# Designing a nanobody against a Panacea domain protein

A tryptophan projects from a helix of the target, a Panacea domain-containing protein from Synergistales. Around it lies a largely hydrophobic helical surface, bordered by loops and short strands.

Target sequence: MASVLDVAKYILEKCGPLSAMKLQKLVYYSQAWSLVWDDEPLFDEEIEAWANGPVVRQLYEVHKGKFKVDSDMIDGRSDVLTKDQRETIDAVCEFYSKKNAKSSAT

Starting nanobody: QVQLQESGGGLVQAGGSLRLSCAASGNTFSDSVFGWYRQAPGKERELVAGILGAGLTKYADSVKGRFTISRDNAKNTVYLQMNSLKPEDTAVYYCAVVSLGGGLPSTLYRYWGQGTQVTVSS

Modelled complex:
């Protein structure tokens, strides 16, 4: 079973540096998409409902007090993710990357 | 707590169309992930279509080009438009949502509806 840190590291390697809020949201989307499409979680850490959105506490402990997060800050291993897990995360990241670029064009 | 109610099932002739609705109530986020599943007699439940937020969709190969999943966030409702129906589409159709549980321990839950029967006659 991958950890949330493994997933977050992969997201940051794929997407580049992100705000802490966007990282937490992409982690949430990736987990939720995996449960629906693959019928399995990516990680076992719990997701909490905080005032500003879903948060995984173990990931928060890495980025607390910081606005931006890059892959060097994450003590995880993206190479433990399976092909199917990476495809799930890729779909989420690509969709939200394209959505942001489209919004910026206007 | 999230509650889901499916509607729109029924008996239809092959080649016909049906539109299923899934009304969600309770604490759902606008970015929740919904899925439509089906279970034919003697078979395992299978995913038919999924939608993340307002736009990322994915379909089982068996329904591509015939079924469309969509979401109306203002009504907190997810739809499955089923066109060109075949007898092999006969099943109980279930809506599911993945969301954080209100008032439960902090965990991500998949909530299921009660199901709606779709029967396609030849």
């Amino acid at each position: 079973m991958a950890s949330v840190l493994d997933v977050a590291k992969y997201i940051l390697e794929k997407c580049g540096p992100l705000s802490a809020m966007k990282l937490q949201k992409l982690v949430y989307y990736s987990q939720a998409w995996s449960l629906v499409w693959d019928d399995e979680p990516l990680f076992d850490e719990e997701i909490e409902a905080w005032a500003n959105g879903p948060v995984v506490r173990q990931l928060y402990e890495v980025h607390k007090g910081k606005f931006k997060v890059d892959s060097d800050m994450i003590d995880g291993r993206s190479d433990v993710l399976t092909k199917d897990q990476r495809e799930t995360i890729d779909a989420v990241c690509e969709f939200y990357s394209k959505k942001n670029a489209k919004s910026s064009a206007t | 707590q999230v509650q889901l109610q499916e509607s729109g099932g029924g008996l239809v002739q092959a080649g016909g169309s049906l539109r299923l609705s899934c009304a969600a109530s309770g604490n759902t986020f606008s970015d929740s992930v919904f899925g439509w599943y089906r279970q034919a007699p003697g078979k395992e439940r299978e995913l038919v279509a999924g939608i993340l937020g307002a736009g990322l969709t994915k379909y089982a190969d068996s329904v591509k080009g015939r079924f469309t999943i969509s979401r109306d966030n203002a009504k907190n409702t997810v739809y499955l438009q089923m066109n060109s129906l075949k007898p092999e589409d006969t099943a109980v159709y279930y809506c599911a949502v993945v969301s954080l549980g209100g008032g439960l321990p902090s965990t991500l839950y998949r909530y299921w509806g009660q199901g709606t029967q779709v029967t396609v006659s030849s």

That tryptophan is the target's W33, and the starting binder meets it with V33 in CDR1 and L52, L56 and K58 in CDR2. The binder's CDR3 reaches toward target Y28 and I47. Numbering runs sequentially along each chain, without an antibody scheme.

All structures and outcomes here come from computation, not from experiment. Every substitution is made in the binder, and each trial is compared with the current lead, initially the starting nanobody.

## Trial 1

What does G55E+L56T+R110K do to the complex? Predicted binding is essentially unchanged, and the starting design remains the current lead.

In CDR2, E55 forms a salt bridge with target K102, but the shorter T56 keeps only F95 from leucine's patch of target W33, A91, V92 and F95. In CDR3, K110 reproduces arginine's interactions, and elsewhere binder D31 pairs with target K99. The new charge pairs may offset the lost hydrophobic contact.

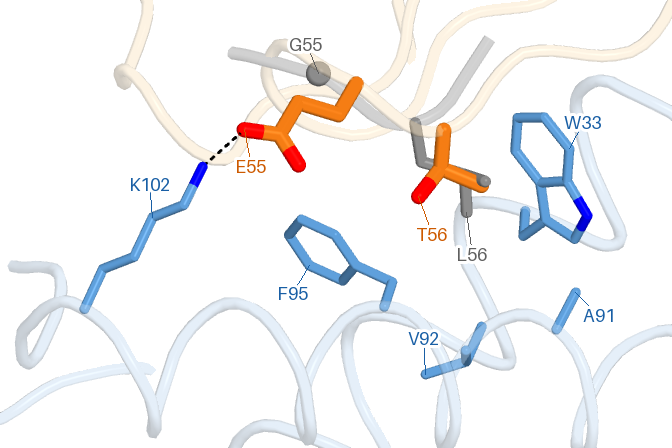
L56T and G55E near target W33, F95 and K102, with old side chains gray, new ones orange and target residues blue. Dashes in these pictures mark polar contacts in a single prediction; the description keeps to bonds found in a majority of the models.

## Trial 2

How does CDR3 respond to L100F+S106G+Y109R? The predicted effect is positive, and this design becomes the current lead.

F100 keeps leucine's contacts with target Y28, I47 and A49 and extends to E48, which binder P105 now meets too. Binder V98 loses target V36. G106 only grazes the target, and R109 makes no lasting contact. A broader ring plausibly covers this surface better, but the substitutions arrive together and none can take the credit.

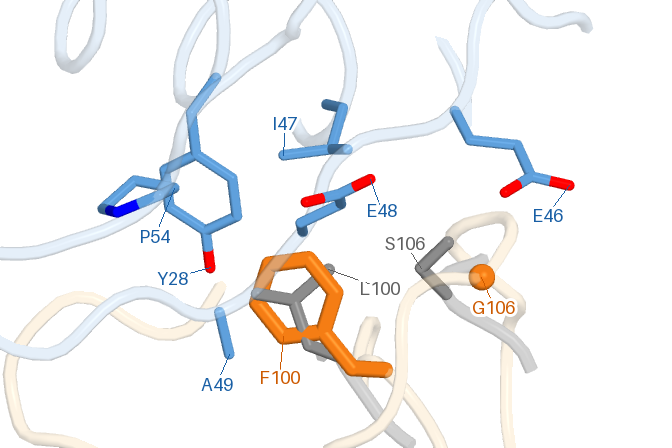
L100F and S106G beside target Y28, E46 to A49 and P54.

## Trial 3

What follows from G53F+F100W? The pair is predicted to destabilize the complex and is dropped.

In CDR2, F53 reaches target Y29 and F95, where glycine had no stable contact. W100 gains target P54 but gives up Y28, while binder P105 loses target E48. The indole may be too large to sit as phenylalanine does, or the loop may need glycine at 53.

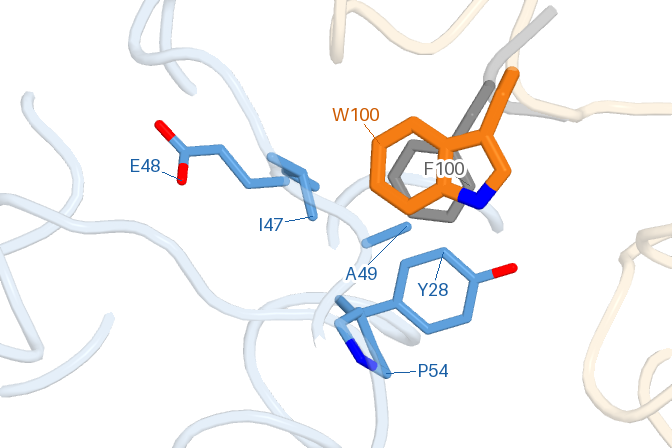
F100W among target Y28, I47, E48, A49 and P54.

## Trial 4

Does S32T in CDR1 make a difference? Computed binding stays about level, so serine is kept.

Serine only brushes target Y28, whereas threonine forms a hydrogen bond to it. Such a bond may simply replace one made with water, for little net gain.

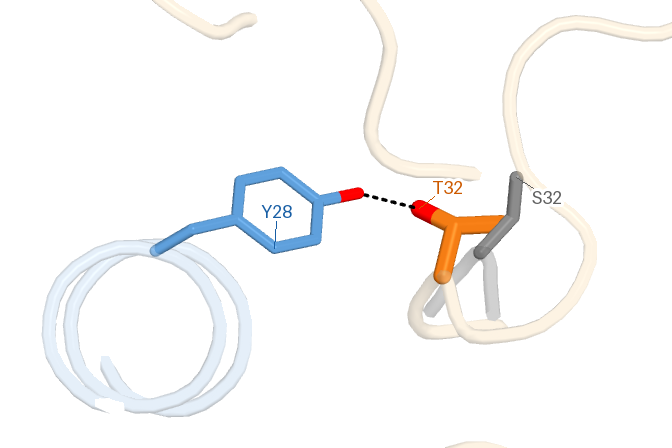
S32T next to target Y28.

## Trial 5

What is the effect of G35I, at the end of CDR1? Predicted binding is reduced, and the current lead stands.

Isoleucine rests against target V36, which glycine hardly reaches. However, framework Y37 of the binder loses its hydrogen bond to the V36 backbone, and binder V98 loses target A32 and L35. The added side chain seems to hold its neighbors away from the helix.

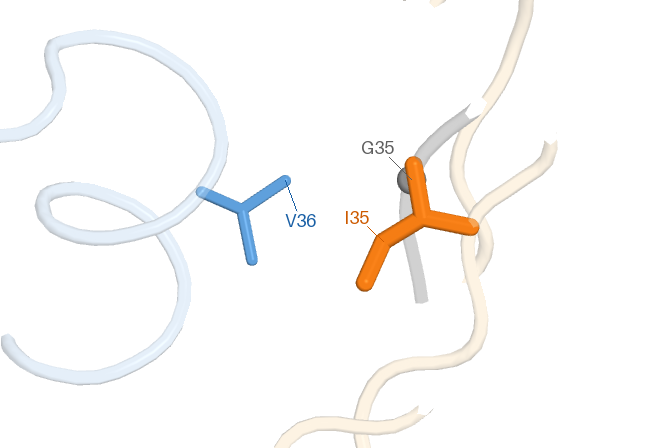
G35I facing target V36.

## Trial 6

How does P105G in CDR3 compare? It comes out ahead in the prediction and is carried forward as the current lead.

Proline lies against target E48. Glycine instead makes a backbone-to-backbone hydrogen bond with target A49, and binder L104 settles onto target W50. Proline restricts the chain and lacks an amide hydrogen, so glycine probably frees the loop to pair with the target's strand. This time the gain belongs to a single substitution.

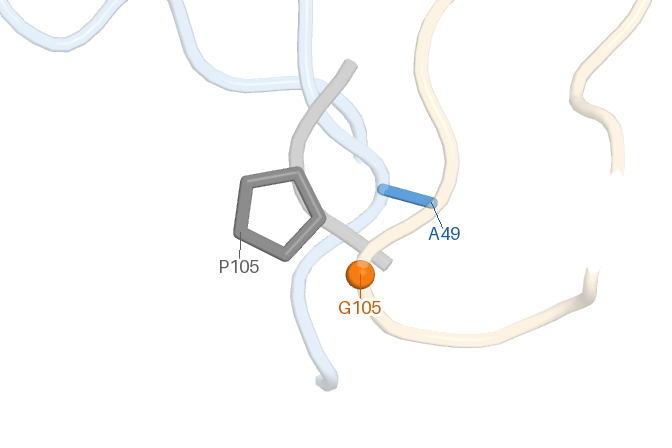
P105G near target A49, with the old binder overlaid on the new pose.

## Trial 7

What happens with K58I+F100M? Computed binding goes down, and neither substitution is kept.

I58 in CDR2 still meets target W33 and W37, and M100 touches the same residues as phenylalanine. Elsewhere, binder L56 and L104 gain contacts, but binder D31 loses target K99, Y37 its bond to target V36, and L47 its contact with target W37. Flexible methionine or branched isoleucine may seat the binder differently, though the contacts cannot say which.

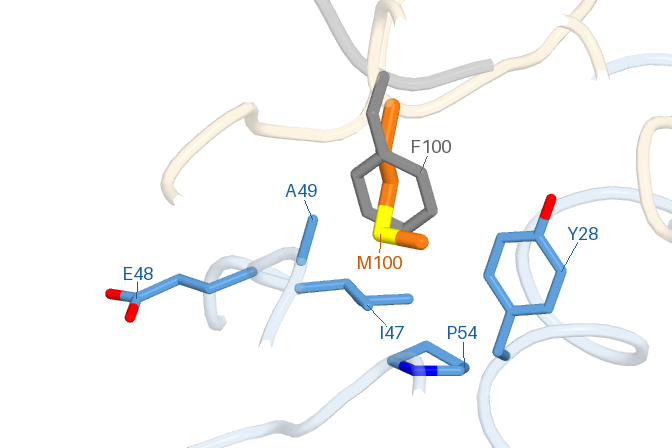
F100M among target Y28, I47, E48, A49 and P54.

## Trial 8

Where does D31W+L52F+L108I, which touches every CDR, leave the design? It falls far behind in the prediction and is discarded.

In the current lead, binder D31 forms salt bridges with target K25 and K99 and a hydrogen bond to Y29. Tryptophan trades these for broad nonpolar contact. F52 adds target V92 and I108 adds target A32, while binder L56 loses target A91. Replacing a carboxylate between lysines with a bulky ring is a plausible cause, although it is not tested alone.

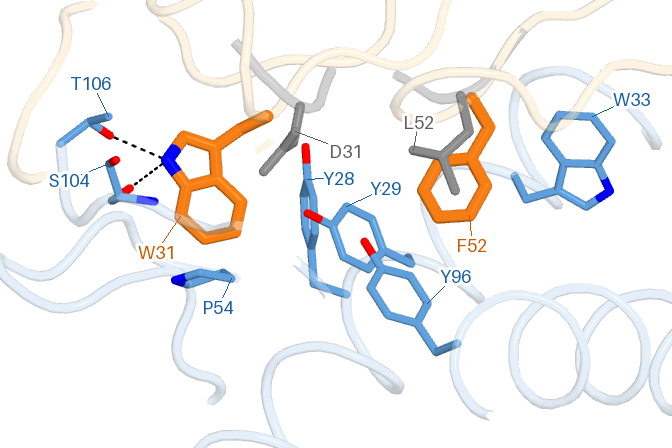
D31W and L52F near target Y28, Y29, W33 and P54, with the old binder overlaid on the new pose.

## Trial 9

How does CDR2 take L52Y+L56R+K58L? The predicted effect is negative, so the current lead is retained.

Y52 loses target Y29, R56 loses target A91, and L58 keeps target W37 but loses W33. Binder D31 also parts from target K99. The original leucines probably suit this nonpolar patch better than polar-tipped replacements, and lysine's long chain may help it span the neighboring tryptophans.

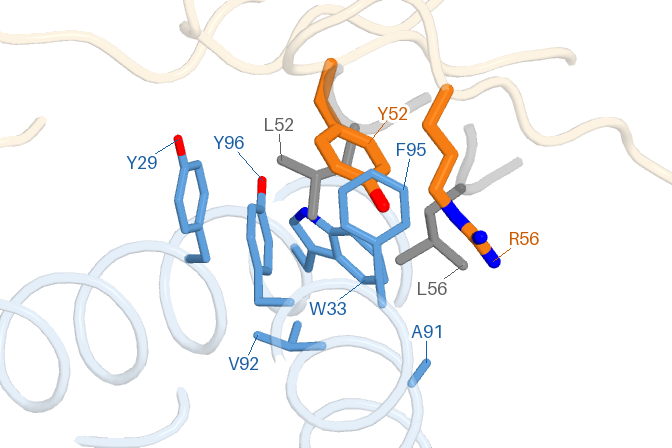
L52Y and L56R against target Y29, W33, A91 and F95.

## Trial 10

What does R110V change, late in CDR3? Predicted binding is much the same, and arginine stays.

Arginine forms a salt bridge with target D39 and a hydrogen bond to the backbone of target L35. Valine offers only nonpolar contact with L35. The polar interactions thus appear replaceable, perhaps because water competes for them.

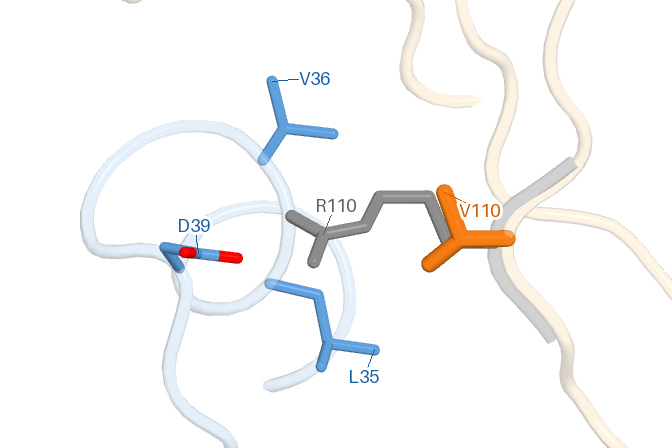
R110V beside target L35, V36 and D39.

## Trial 11

What comes of G50A+T107L? The pair is predicted to stabilize the complex, giving a new current lead.

In CDR2, A50 places a methyl group against target W33, which glycine only skims. In CDR3, L107 keeps threonine's contact with target E46 and extends to E48, presumably along the glutamates' nonpolar stems. Both add contact without costing any, and this trial cannot separate their contributions.

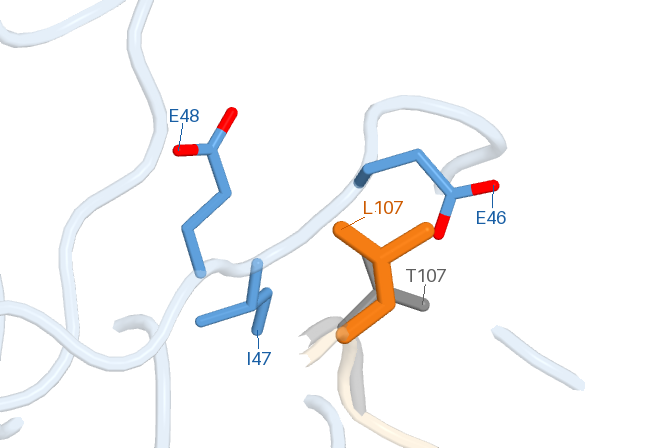
T107L alongside target E46, I47 and E48.

## Trial 12

How does V33A in CDR1 fare? It is about neutral in the prediction and is not adopted.

Alanine keeps target A32 and V36 but no longer reaches W33. Binder F29 gains target Y28, while binder D31 loses target K99 and binder L52 loses target F95. Valine's contact with the tryptophan appears dispensable.

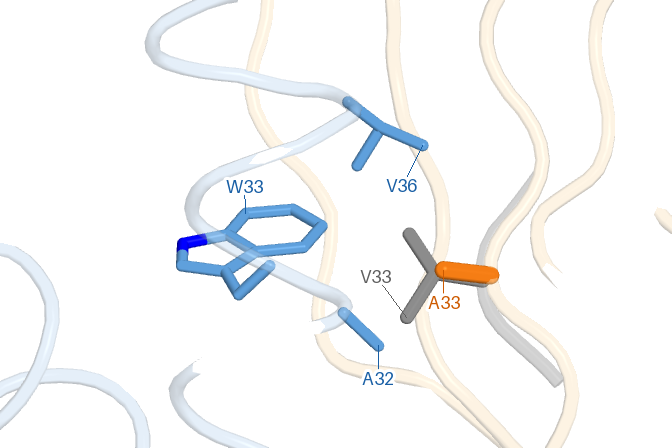
V33A facing target A32, W33 and V36.

## Trial 13

What about V33T at the same position? Predicted binding is again roughly unchanged, and valine remains.

Threonine resembles valine in shape and keeps target A32, W33 and V36, so a hydroxyl seems tolerable here. Binder A50 gains target W37. The salt bridge from binder D31 to target K99 disappears again, suggesting that this pairing alone is not decisive.

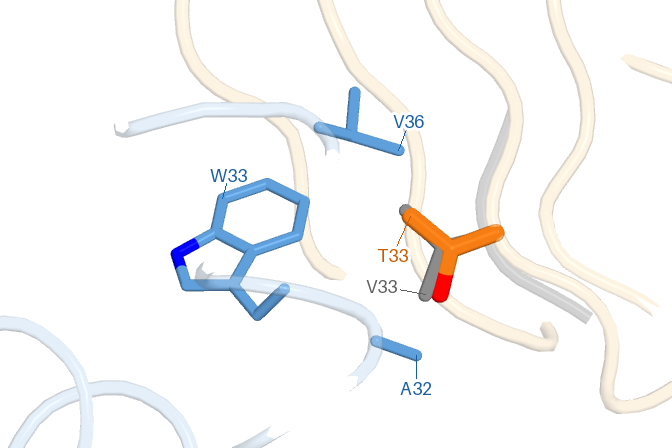
V33T facing target A32, W33 and V36.

## Trial 14

What does G35V do? Computed binding goes down sharply, and glycine is kept.

Like isoleucine earlier, valine contacts target V36 while binder V98 loses target L35. Binder L52 also loses target F95, though binder A50 gains target W37. Both branched side chains probably obstruct close approach to the helix. The contacts do not explain why the smaller one has the larger predicted cost.

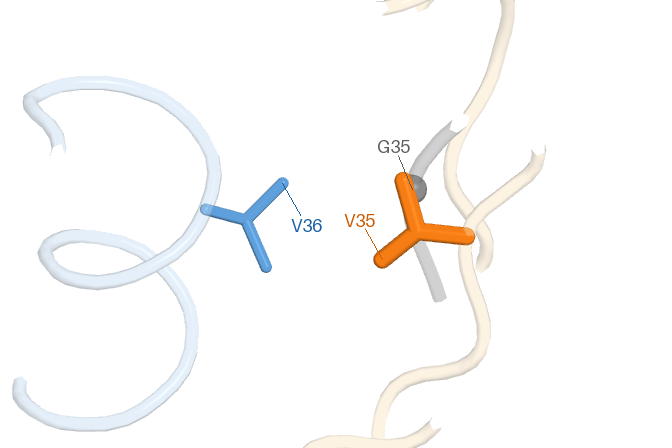
G35V facing target V36.

## Trial 15

How does A50G+L104P+L107P compare with the current lead? Predicted binding is greatly reduced, and the set is dropped.

G50 gives up close contact with target W33, P104 leaves target W50, and P107 only grazes target E46 and I47. Binder G105 and G106 both lose their backbone hydrogen bonds with target A49. The prolines likely bend CDR3 away from the strand, besides removing the leucine side chains.

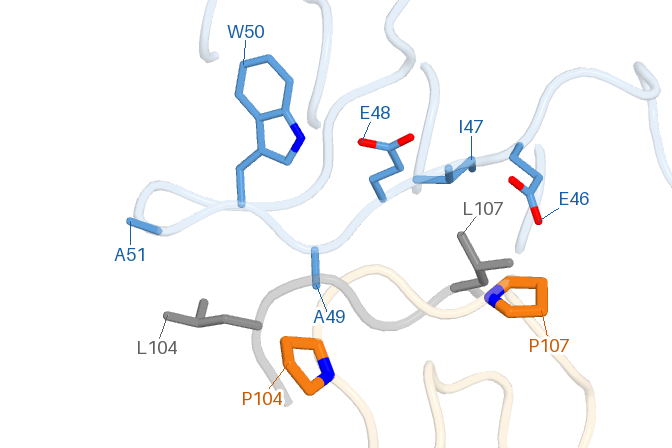
L107P and L104P near the target stretch from E46 to A51.

## Trial 16

What is the result of G106P in CDR3? It is predicted to destabilize the complex and is set aside.

P106 retains a backbone hydrogen bond with target A49 and adds side-chain contact there. Yet binder G105 loses its own bond to A49, and binder L104 leaves target W50. The rigid ring apparently preserves its own foothold while displacing the preceding residues.

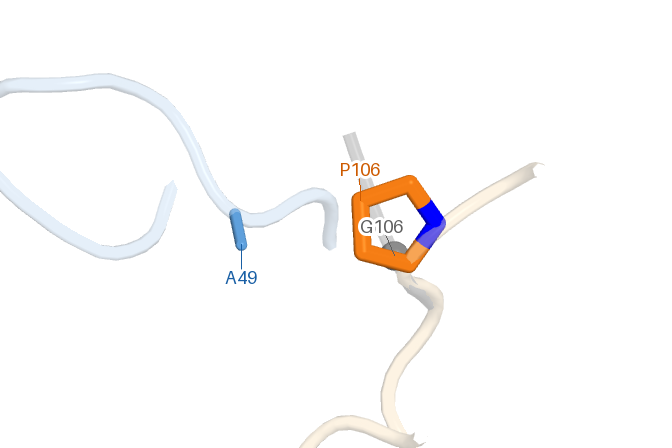
G106P next to target A49.

## Trial 17

How does the same loop handle L104G+G105A? This design comes out behind in the prediction, leaving the current lead in place.

Neither new residue stays in contact with the target, so the contact with W50 and the bond from binder position 105 to A49 both vanish. Binder L107 also loses target E48. The loop may need leucine as an anchor, glycine's freedom at 105, or both.

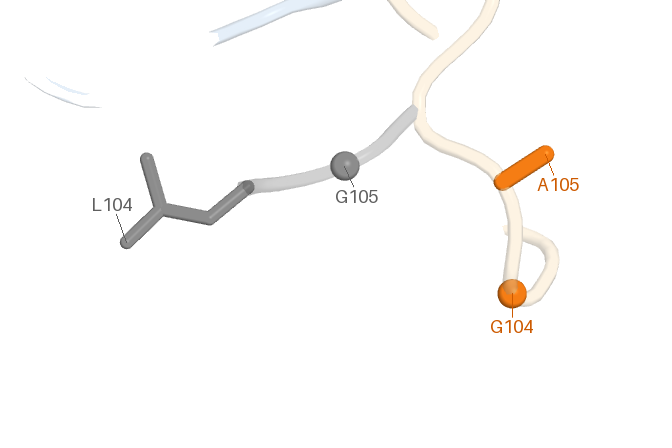
L104G and G105A, with the old binder overlaid on the new pose and no target residue close enough to draw.

## Trial 18

What effect does S30D+A50G+G55S have? Computed binding holds about steady, and the current lead is kept.

Position 30 in CDR1 stays clear of the target, and S55, like glycine, only brushes target F95. G50 loosens the contact with target W33, while binder Y37 gains contact with target V36. Unless these changes compensate for one another, A50 contributes little, which points tentatively to L107 in trial 11.

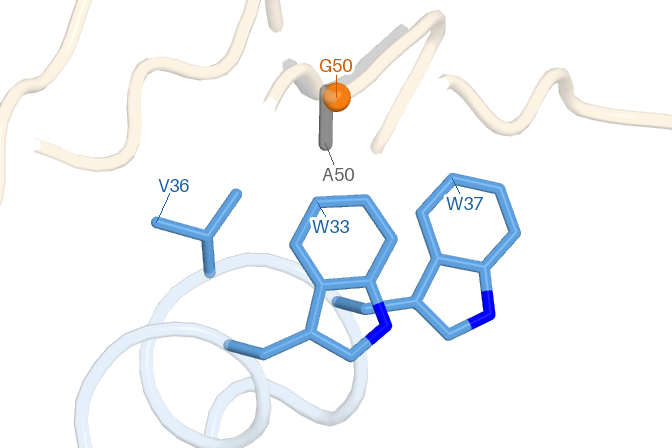
A50G near target W33, V36 and W37.

## Trial 19

What happens with V33I? The predicted effect is negative, and valine is retained.

Isoleucine meets the same target residues, A32, W33 and V36, so the contacts do not explain the result. Since alanine and threonine are tolerated, the space may simply be too small for anything larger than valine.

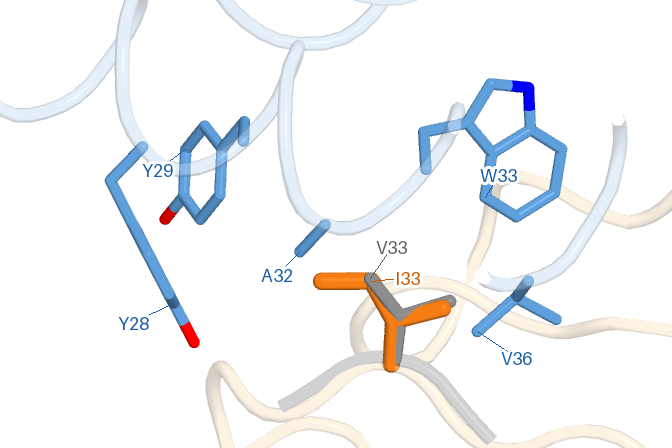
V33I among target Y28, Y29, A32, W33 and V36.

## What this target wants from a binder

The best design overall comes from trial 11 and carries G50A+L100F+P105G+S106G+T107L+Y109R. Its predicted binding is greatly improved over the start, and its interface is modelled with confidence.

Final nanobody: QVQLQESGGGLVQAGGSLRLSCAASGNTFSDSVFGWYRQAPGKERELVAAILGAGLTKYADSVKGRFTISRDNAKNTVYLQMNSLKPEDTAVYYCAVVSFGGGLGGLLRRYWGQGTQVTVSS

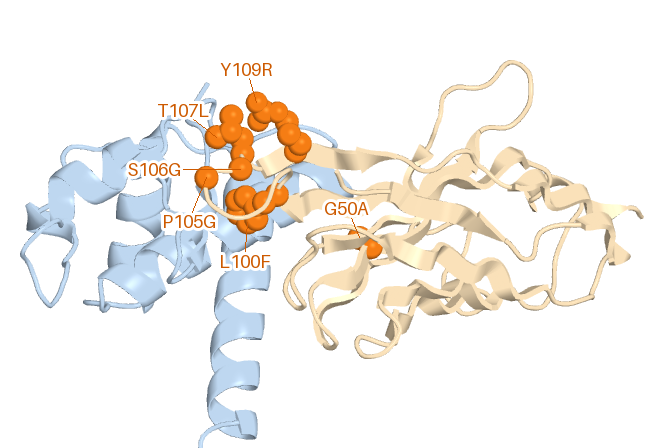
The final complex, with the target pale blue, the binder pale orange and side chains that differ from the start as orange spheres.

Against the target's helices, the predictions favor a close, mostly nonpolar fit. Binder L52, L56 and K58 surround target W33, with the leucines also covering F95, while binder V98 meets target A32 and L35. Binder position 33 suits valine or something smaller, and 35 favors glycine. D31 supplies a negative charge between target K25 and K99.

Along the target's E46 to W50 stretch, the predictions favor a CDR3 that can pair backbone to backbone. Binder G105 and G106 bond with target A49, and binder L108 with target I47. Flanking leucines at 104 and 107 cover target W50 and the glutamates, and phenylalanine at 100 spans target Y28 and the strand. Binder R109 pairs with target E46 in the final model, though its contribution is untested, and the charge of R110 appears optional.

The predictions argue against branched side chains at binder position 35, isoleucine at 33, and proline at 105 or 106. With less certainty, because they come in combinations, they also disfavor proline at 104 or 107, tryptophan at 31 or 100, methionine at 100, and polar-tipped replacements for the CDR2 leucines. A new contact is of little predicted value when it displaces its neighbors.